Fitting a minibinder to a surface of strands, loops and aromatic rings

A site built from strands and loops poses two chemical problems at once. Its polar groups need partners to replace the water that binding displaces, while its aromatic and aliphatic side chains need nonpolar surfaces of matching shape. Here the site belongs to a DUF4232 domain-containing protein from Streptacidiphilus, and the binder is a 69-residue miniprotein.

The target sequence, which may be one domain of the protein: MKPQMKKAAAAAAAATACATLLVGAGSGSAFAQGAHAPAGCSTADLKVALHPDDNQAGVGNFGEDLVFTNASRQTCTVYGYPGLGLLGSTHGALPIKVVWGSTYFVHDPGRHTVTLRPGQSAWADLAWNAPYGVKSVKPAYLEVTPPNQWTHVTLRFAPGAIDDSALHVTALAAGSAPRV

The starting binder: MVAEDPRLNPDVLAEAKRLAEEHRRRLIAQGVPESDITIEVQPEGGVQVFVRRPDMVRSASLNPKPPAA

A model of the two together, with the target as the first chain:
């Protein structure tokens, strides 16, 4: 005697439950995307800081390290130079010239992809001159926009007067600047 | 192929100019007066965009990658 009809009904119900569990639909698809090149870091993914460096001073040249740390839980990339702005003590806009390339202190590595795992940092050198016979500005804040982003963060930045309203900045490079 | 100065890639420069114009149009559509927008194309083919207002400065840096070689 072959009881086929009872087995078919029970198997249908169990097969539905097993098929759902076996596909693992939620988790498997998310992990497959991890094989692609990581997305660019958004401003919200990054903690931005200026790190003083006493070795970046000489003959009217001054500099600090601008450090970008991935504070998110996902790997992301940065590529190129940041956007910069200067504000006075009343948060009023100041003139600025942003010069890409080597600074007095640091050879510019040029634009390249830097991959940041959670907690990893990229950095750029930020440099300027004391006034000597041209127009100058006296900032109190620096606006920093990560490469290819539209939103900024604002940092305290009161270096004294800056010659020609010029800031020099290198491309972002791998590493943190845990200086002094 | 043209004379090879790596820093003068014409495709990167063309893309930088396209991104600059696209960005300008987006800002104007968002209500930013055109007179508040400054676009500075860089020799290496990047773009700096400034939005200047009496009480704020906004800057962005557009860094197109070269085509895959």
């Amino acid at each position: 005697m072959k009881p086929q009809m009872k087995k078919a009904a029970a198997a249908a119900a169990a097969a539905t439950a097993c098929a759902t569990l076996l596909v693992g639909a939620g988790s498997g698809s998310a992990f497959a995307q991890g094989a692609h090149a990581p997305a660019g870091c958004s401003t919200a993914d990054l903690k931005v800081a200026l790190h003083p460096d006493d070795n970046q001073a000489g003959v009217g040249n001054f500099g600090e390290d601008l450090v970008f740390t991935n504070a998110s839980r996902q790997t992301c990339t940065v590529y190129g130079y940041p956007g910069l702005g200067l504000l006075g003590s009343t948060h009023g806009a100041l003139p600025i010239k942003v010069v890409w390339g080597s600074t007095y202190f640091v050879h510019d590595p040029g634009r390249h992809t830097v991959t940041l795992r959670p907690g990893q940092s990229a950095w750029a050198d930020l440099a300027w001159n004391a006034p000597y016979g041209v127009k100058s500005v006296k900032p109190a804040y620096l606006e920093v926009t990560p490469p290819n982003q539209w939103t900024h963060v604002t940092l305290r930045f009161a270096p004294g007067a800056i010659d020609d309203s010029a800031l020099h900045v290198t491309a972002l490079a791998a590493g943190s600047a845990p200086r002094v | 192929m043209v004379a090879e100065d790596p820093r003068l890639n014409p495709d990167v420069l063309a893309e930088a100019k396209r991104l600059a114009e696209e960005h300008r149009r987006r800002l104007i559509a968002q209500g930013v007066p055109e007179s508040d927008i400054t676009i500075e194309v860089q020799p290496e083919g990047g773009v700096q965009v400034f939005v200047r207002r009496p009480d704020m400065v906004r800057s962005a840096s557009l860094n197109p990658k070269p085509p895959a070689a």

Every structure and outcome here comes from computation, not from measurement. Each design is compared with the parent sequence, meaning the best one so far, and only improvements are carried forward. Residues named with numbers up to 69 are the binder's, and those with higher numbers are the target's.

In the starting model, the binder's third strand hydrogen-bonds to the target's Y81, L84, T145 and N148. Its second strand lies against I96, V98 and W100, and its first helix meets W150.

The first design makes S61T in the third strand, where serine rests against the target's P82 and hydrogen-bonds to the backbones of Y81 and N148. Introduced into this binder, S61T is a predicted improvement for binding. Threonine keeps those interactions and adds packing against Y81 and W100, probably because it offers an extra methyl group without giving up the hydroxyl. T61 joins the parent sequence.

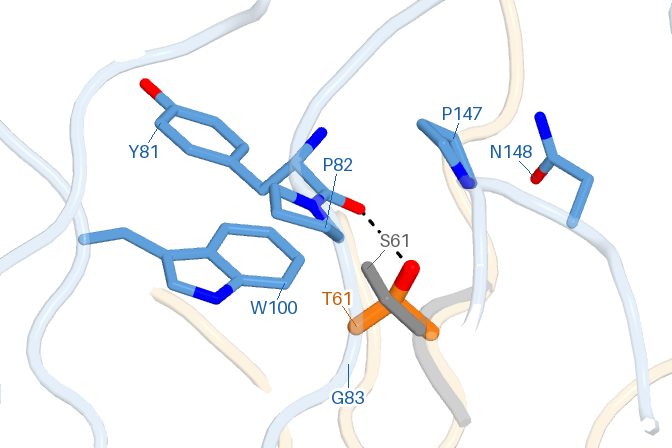
S61T, with the old side chain in gray, the new one in orange and target residues, including Y81, P82, W100 and N148, in blue. These views use one predicted model apiece and draw its polar contacts as dashes; the text counts only contacts that most of the models share.

Next door, L62K replaces a leucine that leans on the target's W150. Predicted binding after L62K is much weaker. The binder shifts, the lysine only grazes R111, and the neighboring A60 and T61 lose packing contacts. A charged side chain is likely a poor replacement for leucine against the tryptophan ring.

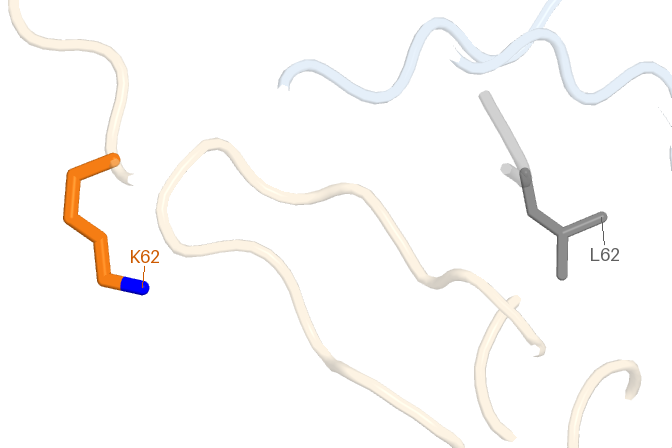
L62K, with the old binder laid onto the new pose and no target residue near enough to draw.

G45I puts a branched side chain on a second-strand glycine that lightly brushes the target's R111. With G45I, modelled binding weakens sharply. No reliable bound arrangement emerges, so the cause is uncertain, but the position may lack room or need glycine's flexible backbone.

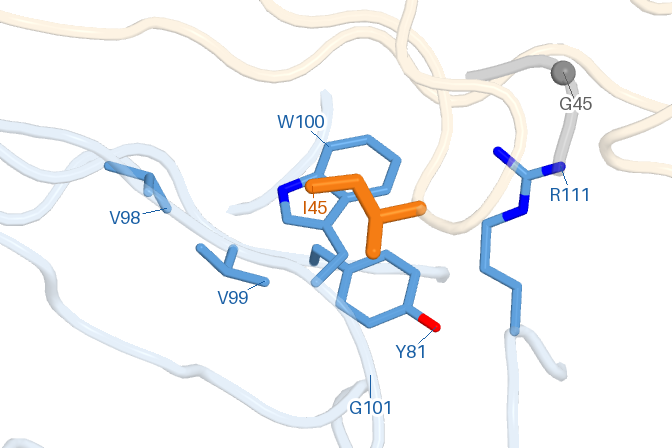
G45I laid onto the earlier pose, near the target's Y81, W100 and R111.

Another design pairs G45L, at the same glycine, with P54L, at a loop proline just touching the target's A93. In the prediction, this variant seems to bind far less strongly than the parent sequence. Its placement is again uncertain. Bulk at position 45 could explain both results, though losing the proline may also matter.

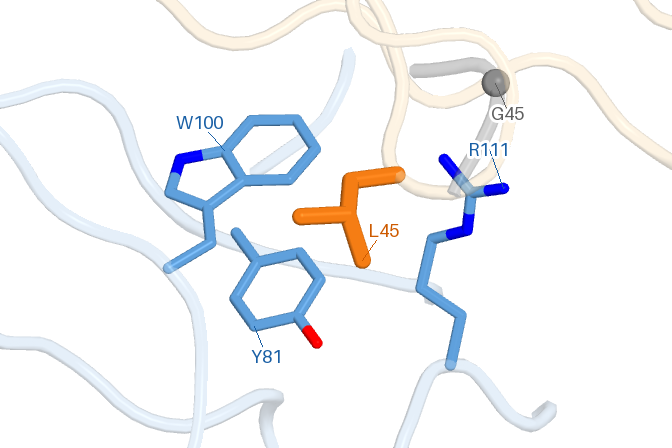
G45L laid onto the earlier pose, beside the target's Y81, W100 and R111.

T61V and N63D alter two residues that hydrogen-bond to the target's Y81 and N148. The asparagine, in the loop after the third strand, also nestles against Y79, G80 and R111. Together, the substitutions are a large setback for predicted binding, and the model settles on no dependable complex. Valine lacks threonine's hydroxyl and aspartate lacks asparagine's amide, so lost hydrogen-bond donors are a plausible cause, at either position or both.

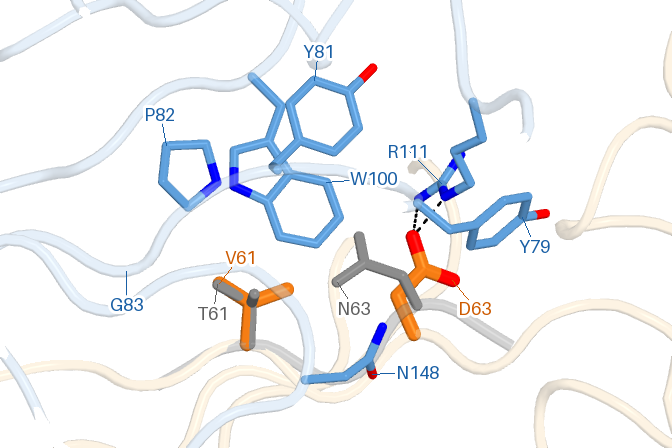
T61V and N63D among the target's Y79, Y81, W100, R111 and N148.

D55E lengthens an acidic loop residue that has only glancing contact with the target's A93. Computed binding after D55E is much weaker. Glutamate skims A93 just as aspartate does, so the contacts do not explain the loss.

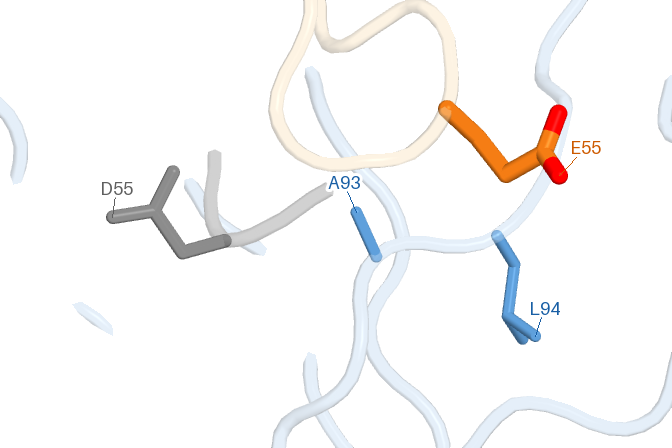
D55E near the target's A93 and L94, with the old binder laid onto the new pose.

L62E swaps the leucine on the target's W150 for an acid. With L62E, predicted binding weakens greatly. Glutamate makes only faint contact with W100, N148 and W150. Since both charges fare badly here, the position probably needs a nonpolar side chain.

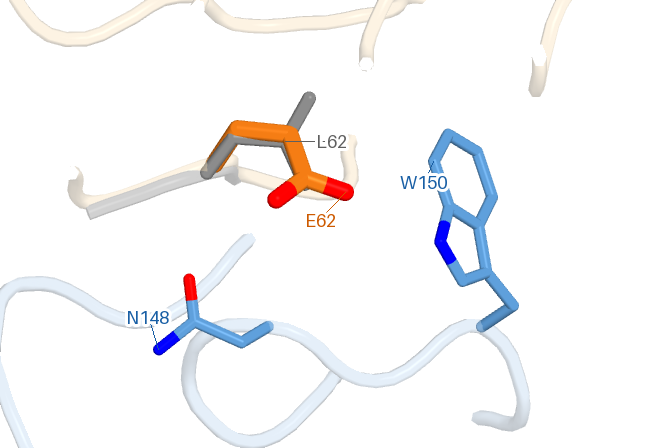
L62E beside the target's N148 and W150.

R26A trims a helix arginine that lies on the target's W150, while N63E replaces the asparagine bonded to Y81 and N148. This variant is expected to bind far less strongly than the parent sequence, and it cannot be placed with confidence. Both designs with an acid at position 63 suffer, which suggests a need for the amide, but each carries a second substitution.

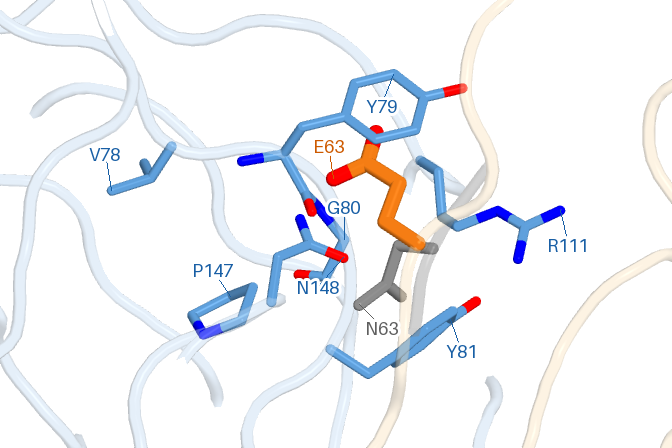
N63E laid onto the earlier pose, among the target's Y79, G80, Y81, R111 and N148.

A60Y and L62I change the two third-strand residues that contact the target's W150. Introduced together, they are an improvement for modelled binding. Both new side chains still meet W150. The tyrosine ring may cover more of it while isoleucine preserves the nonpolar contact, although their effects are not separated. Both enter the parent sequence.

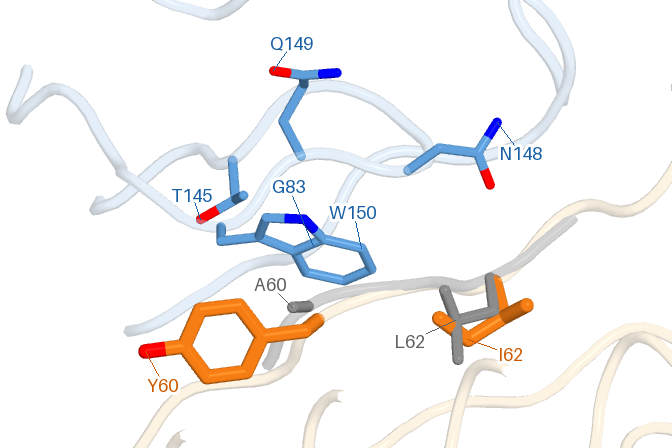
A60Y and L62I with the target's T145, N148, Q149 and W150.

M56S shortens a third-strand methionine that scarcely reaches the target's A93. Binding after M56S is predicted to be weaker. Serine has marginal contacts with L87, H91, A93 and E143, and the binder's R58 gains a hydrogen bond to the target's H152. Nothing in these contacts clearly accounts for the decline.

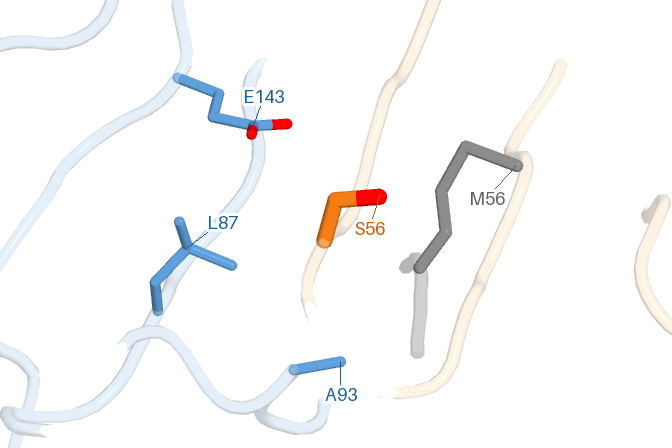
M56S near the target's L87, A93 and E143.

In the second strand, Q48V replaces a glutamine that hydrogen-bonds to the backbone of the target's V98 and lies against V98 and W100. With Q48V, computed binding weakens. Valine keeps only the W100 contact, and the binder shifts, parting F50 from V98 and breaking the backbone bond between S59 and L84. Glutamine's reach and polar tip probably help hold the strands in place.

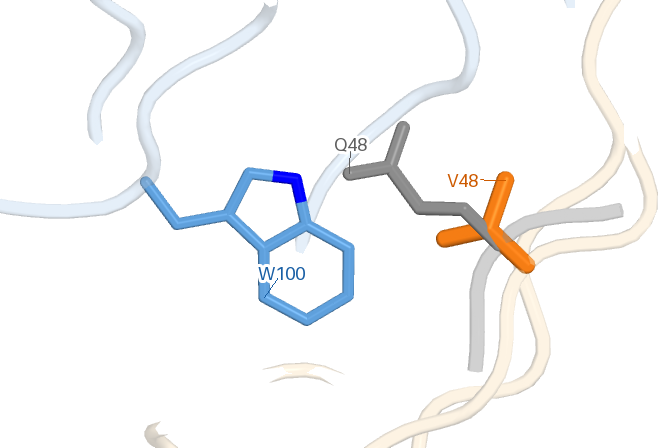
Q48V beside the target's W100, with the old binder laid onto the new pose.

F50R and K65A replace a second-strand phenylalanine on the target's V98 and a loop lysine on Y79. As modelled, the variant seems to bind much less strongly than the parent sequence. Arginine merely brushes L84, I96 and V98, alanine hardly reaches Y79, and the backbone bond from S59 to L84 is lost. A charge likely suits that aliphatic patch poorly, though the shortened lysine may share the blame.

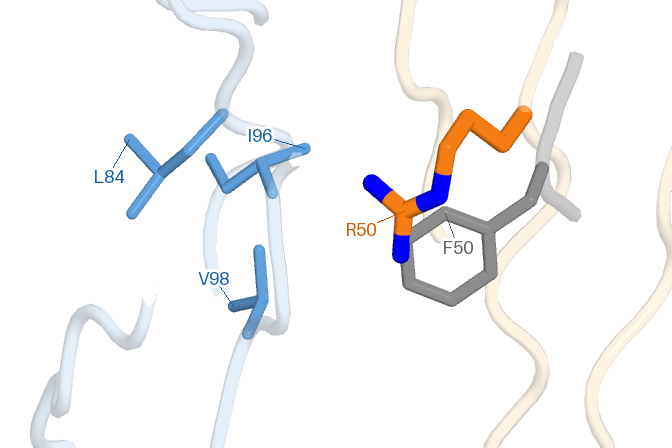
F50R facing the target's L84, I96 and V98.

Q48Y exchanges the glutamine on the target's V98 and W100 for a ring, alongside P54L at the proline near A93. The pair is a major setback for predicted binding, leaving no trustworthy bound structure. Tyrosine, like valine, may be unable to reproduce glutamine's hydrogen bond, but P54L clouds that inference.

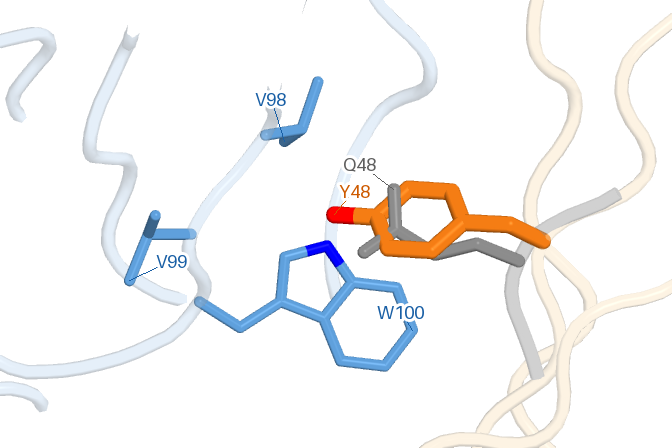
Q48Y with the target's V98, V99 and W100.

R26P and K65E replace the helix arginine on the target's W150 and the loop lysine on Y79. Modelled binding after these substitutions is much weaker. Proline makes no consistent target contact, glutamate only grazes Y79, and S59 again loses its backbone bond to L84. Proline may disturb the helix, and contact with both aromatic rings is reduced, so either change could be responsible.

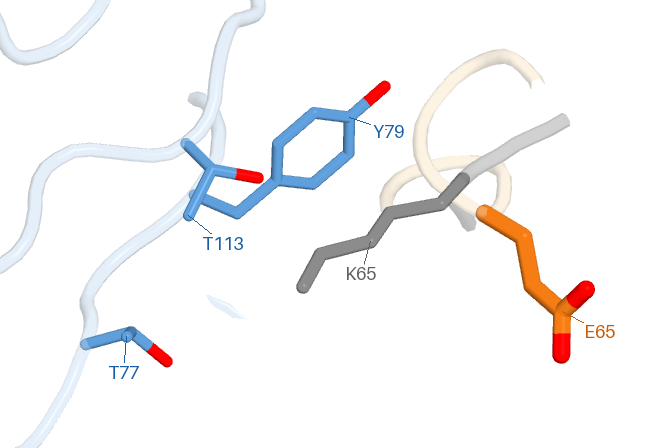
K65E near the target's T77, Y79 and T113.

V47L enlarges a second-strand valine at the fringe of the target's W100. With V47L, predicted binding weakens. Leucine stays just as peripheral, so the contacts offer little explanation. Valine's greater preference for strands may matter within the binder itself.

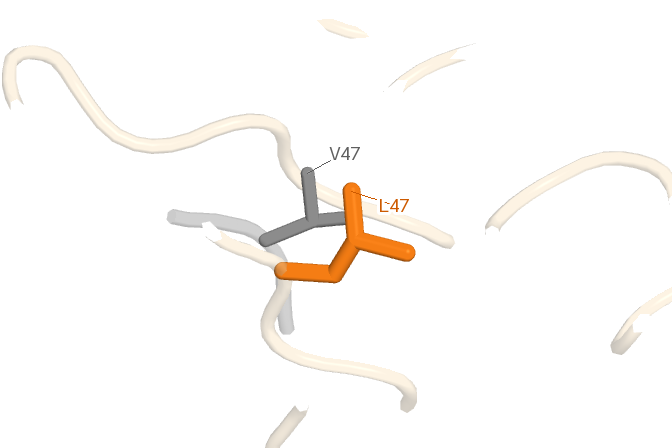
V47L, with the old binder laid onto the new pose and no target residue within drawing distance.

S59A removes the hydroxyl from a third-strand serine bonded to the backbone of the target's L84, while I62L restores leucine against W150. This variant is predicted to bind more strongly than the parent sequence. Alanine sits against L84, and its backbone hydrogen-bonds to T145. The backbones of P54 and V57 gain bonds to the target's A93 and E143, although R58 loses its salt bridge to E143 and T61 loses some packing. A small nonpolar residue may let the strand seat better, but neither substitution is tested alone. Both are carried forward.

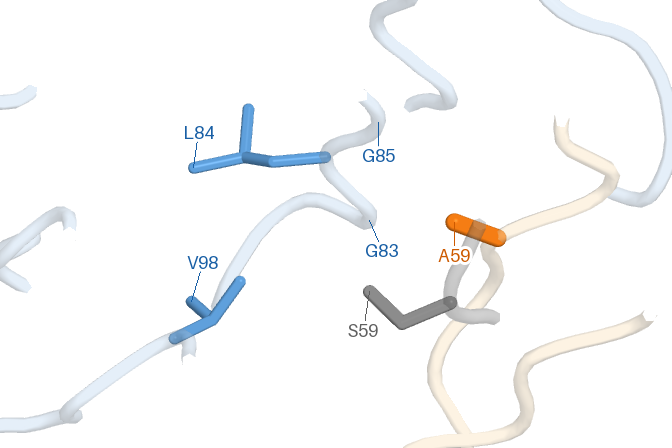
S59A among the target's G83, L84, G85 and V98.

N63M puts a nonpolar chain in place of the loop asparagine that hydrogen-bonds to the target's Y81 and N148. Introduced into this binder, N63M is a large setback for computed binding. Methionine adds packing against Y81, W100 and N148 and keeps the backbone bond to N148, but the side-chain hydrogen bonds vanish, as does the bond from V57 to E143. Extra packing apparently cannot replace the amide, which fits the acidic variants too.

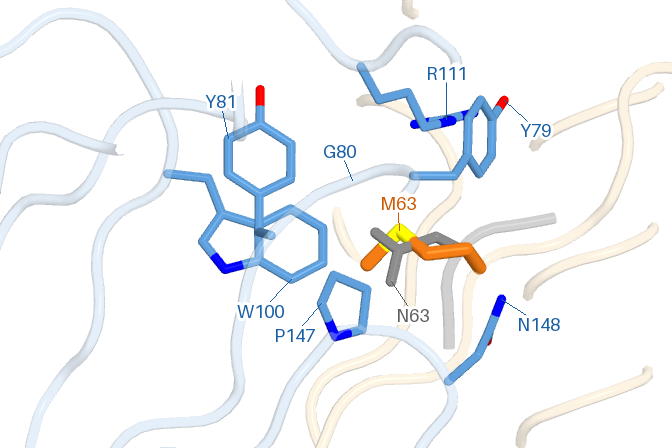
N63M surrounded by the target's Y79, Y81, W100, R111 and N148.

Q42G removes a first-strand side chain resting on the target's W100, and V57Y enlarges the third-strand valine that contacts G85, A93 and E143. Predicted binding after the pair is weaker. Glycine has no lasting contact, while tyrosine meets A93 and I96 but leaves G85 and E143, and P54 loses its bond to A93. The larger ring may lift this end of the strand, though uncovering W100 could also contribute.

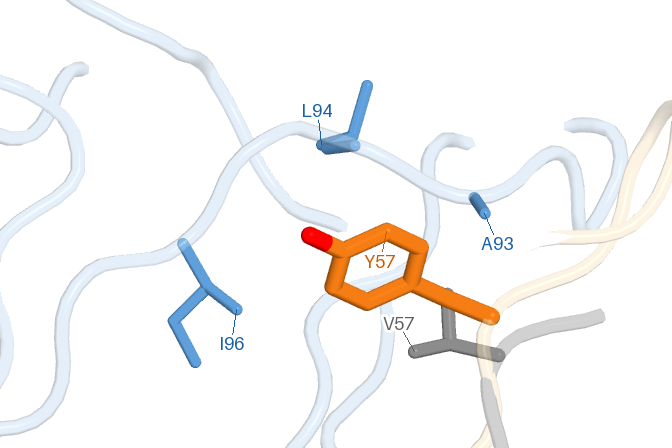
V57Y near the target's A93, L94 and I96, with the old binder laid onto the new pose.

The best design overall carries S59A, A60Y and S61T, with position 62 back at leucine. Its interface is modelled with confidence, and its predicted binding is far better than the starting binder's.

Its sequence: MVAEDPRLNPDVLAEAKRLAEEHRRRLIAQGVPESDITIEVQPEGGVQVFVRRPDMVRAYTLNPKPPAA

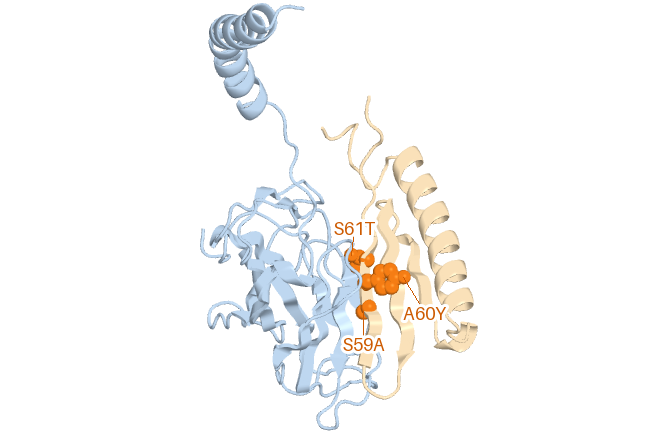
The final complex, with the target in pale blue, the binder in pale orange and side chains that differ from the start as orange spheres.

The predictions favor a binder whose third strand and following loop lie close along the target, combining hydrogen bonds with nonpolar packing. In the best combination, compact V57 and A59 sit by the target's G85 and L84, while Y60 and an aliphatic residue at 62 cover W150. Threonine at 61 and asparagine at 63 supply hydrogen bonds to Y81 and N148. Alongside them, Q48 bonds to the backbone of V98, F50 covers I96 and V98, and Q42 and K65 rest on W100 and Y79.

The predictions disfavor charge at 62, bulk at 45 and loss of the amides at 48 and 63. On the less certain evidence of paired substitutions, they also disfavor charge at 50, a large ring at 57 and replacing R26 or K65. Even the peripheral V47, D55 and M56 are preferred to the alternatives tried, so sparse contact with the target does not make a position free to change.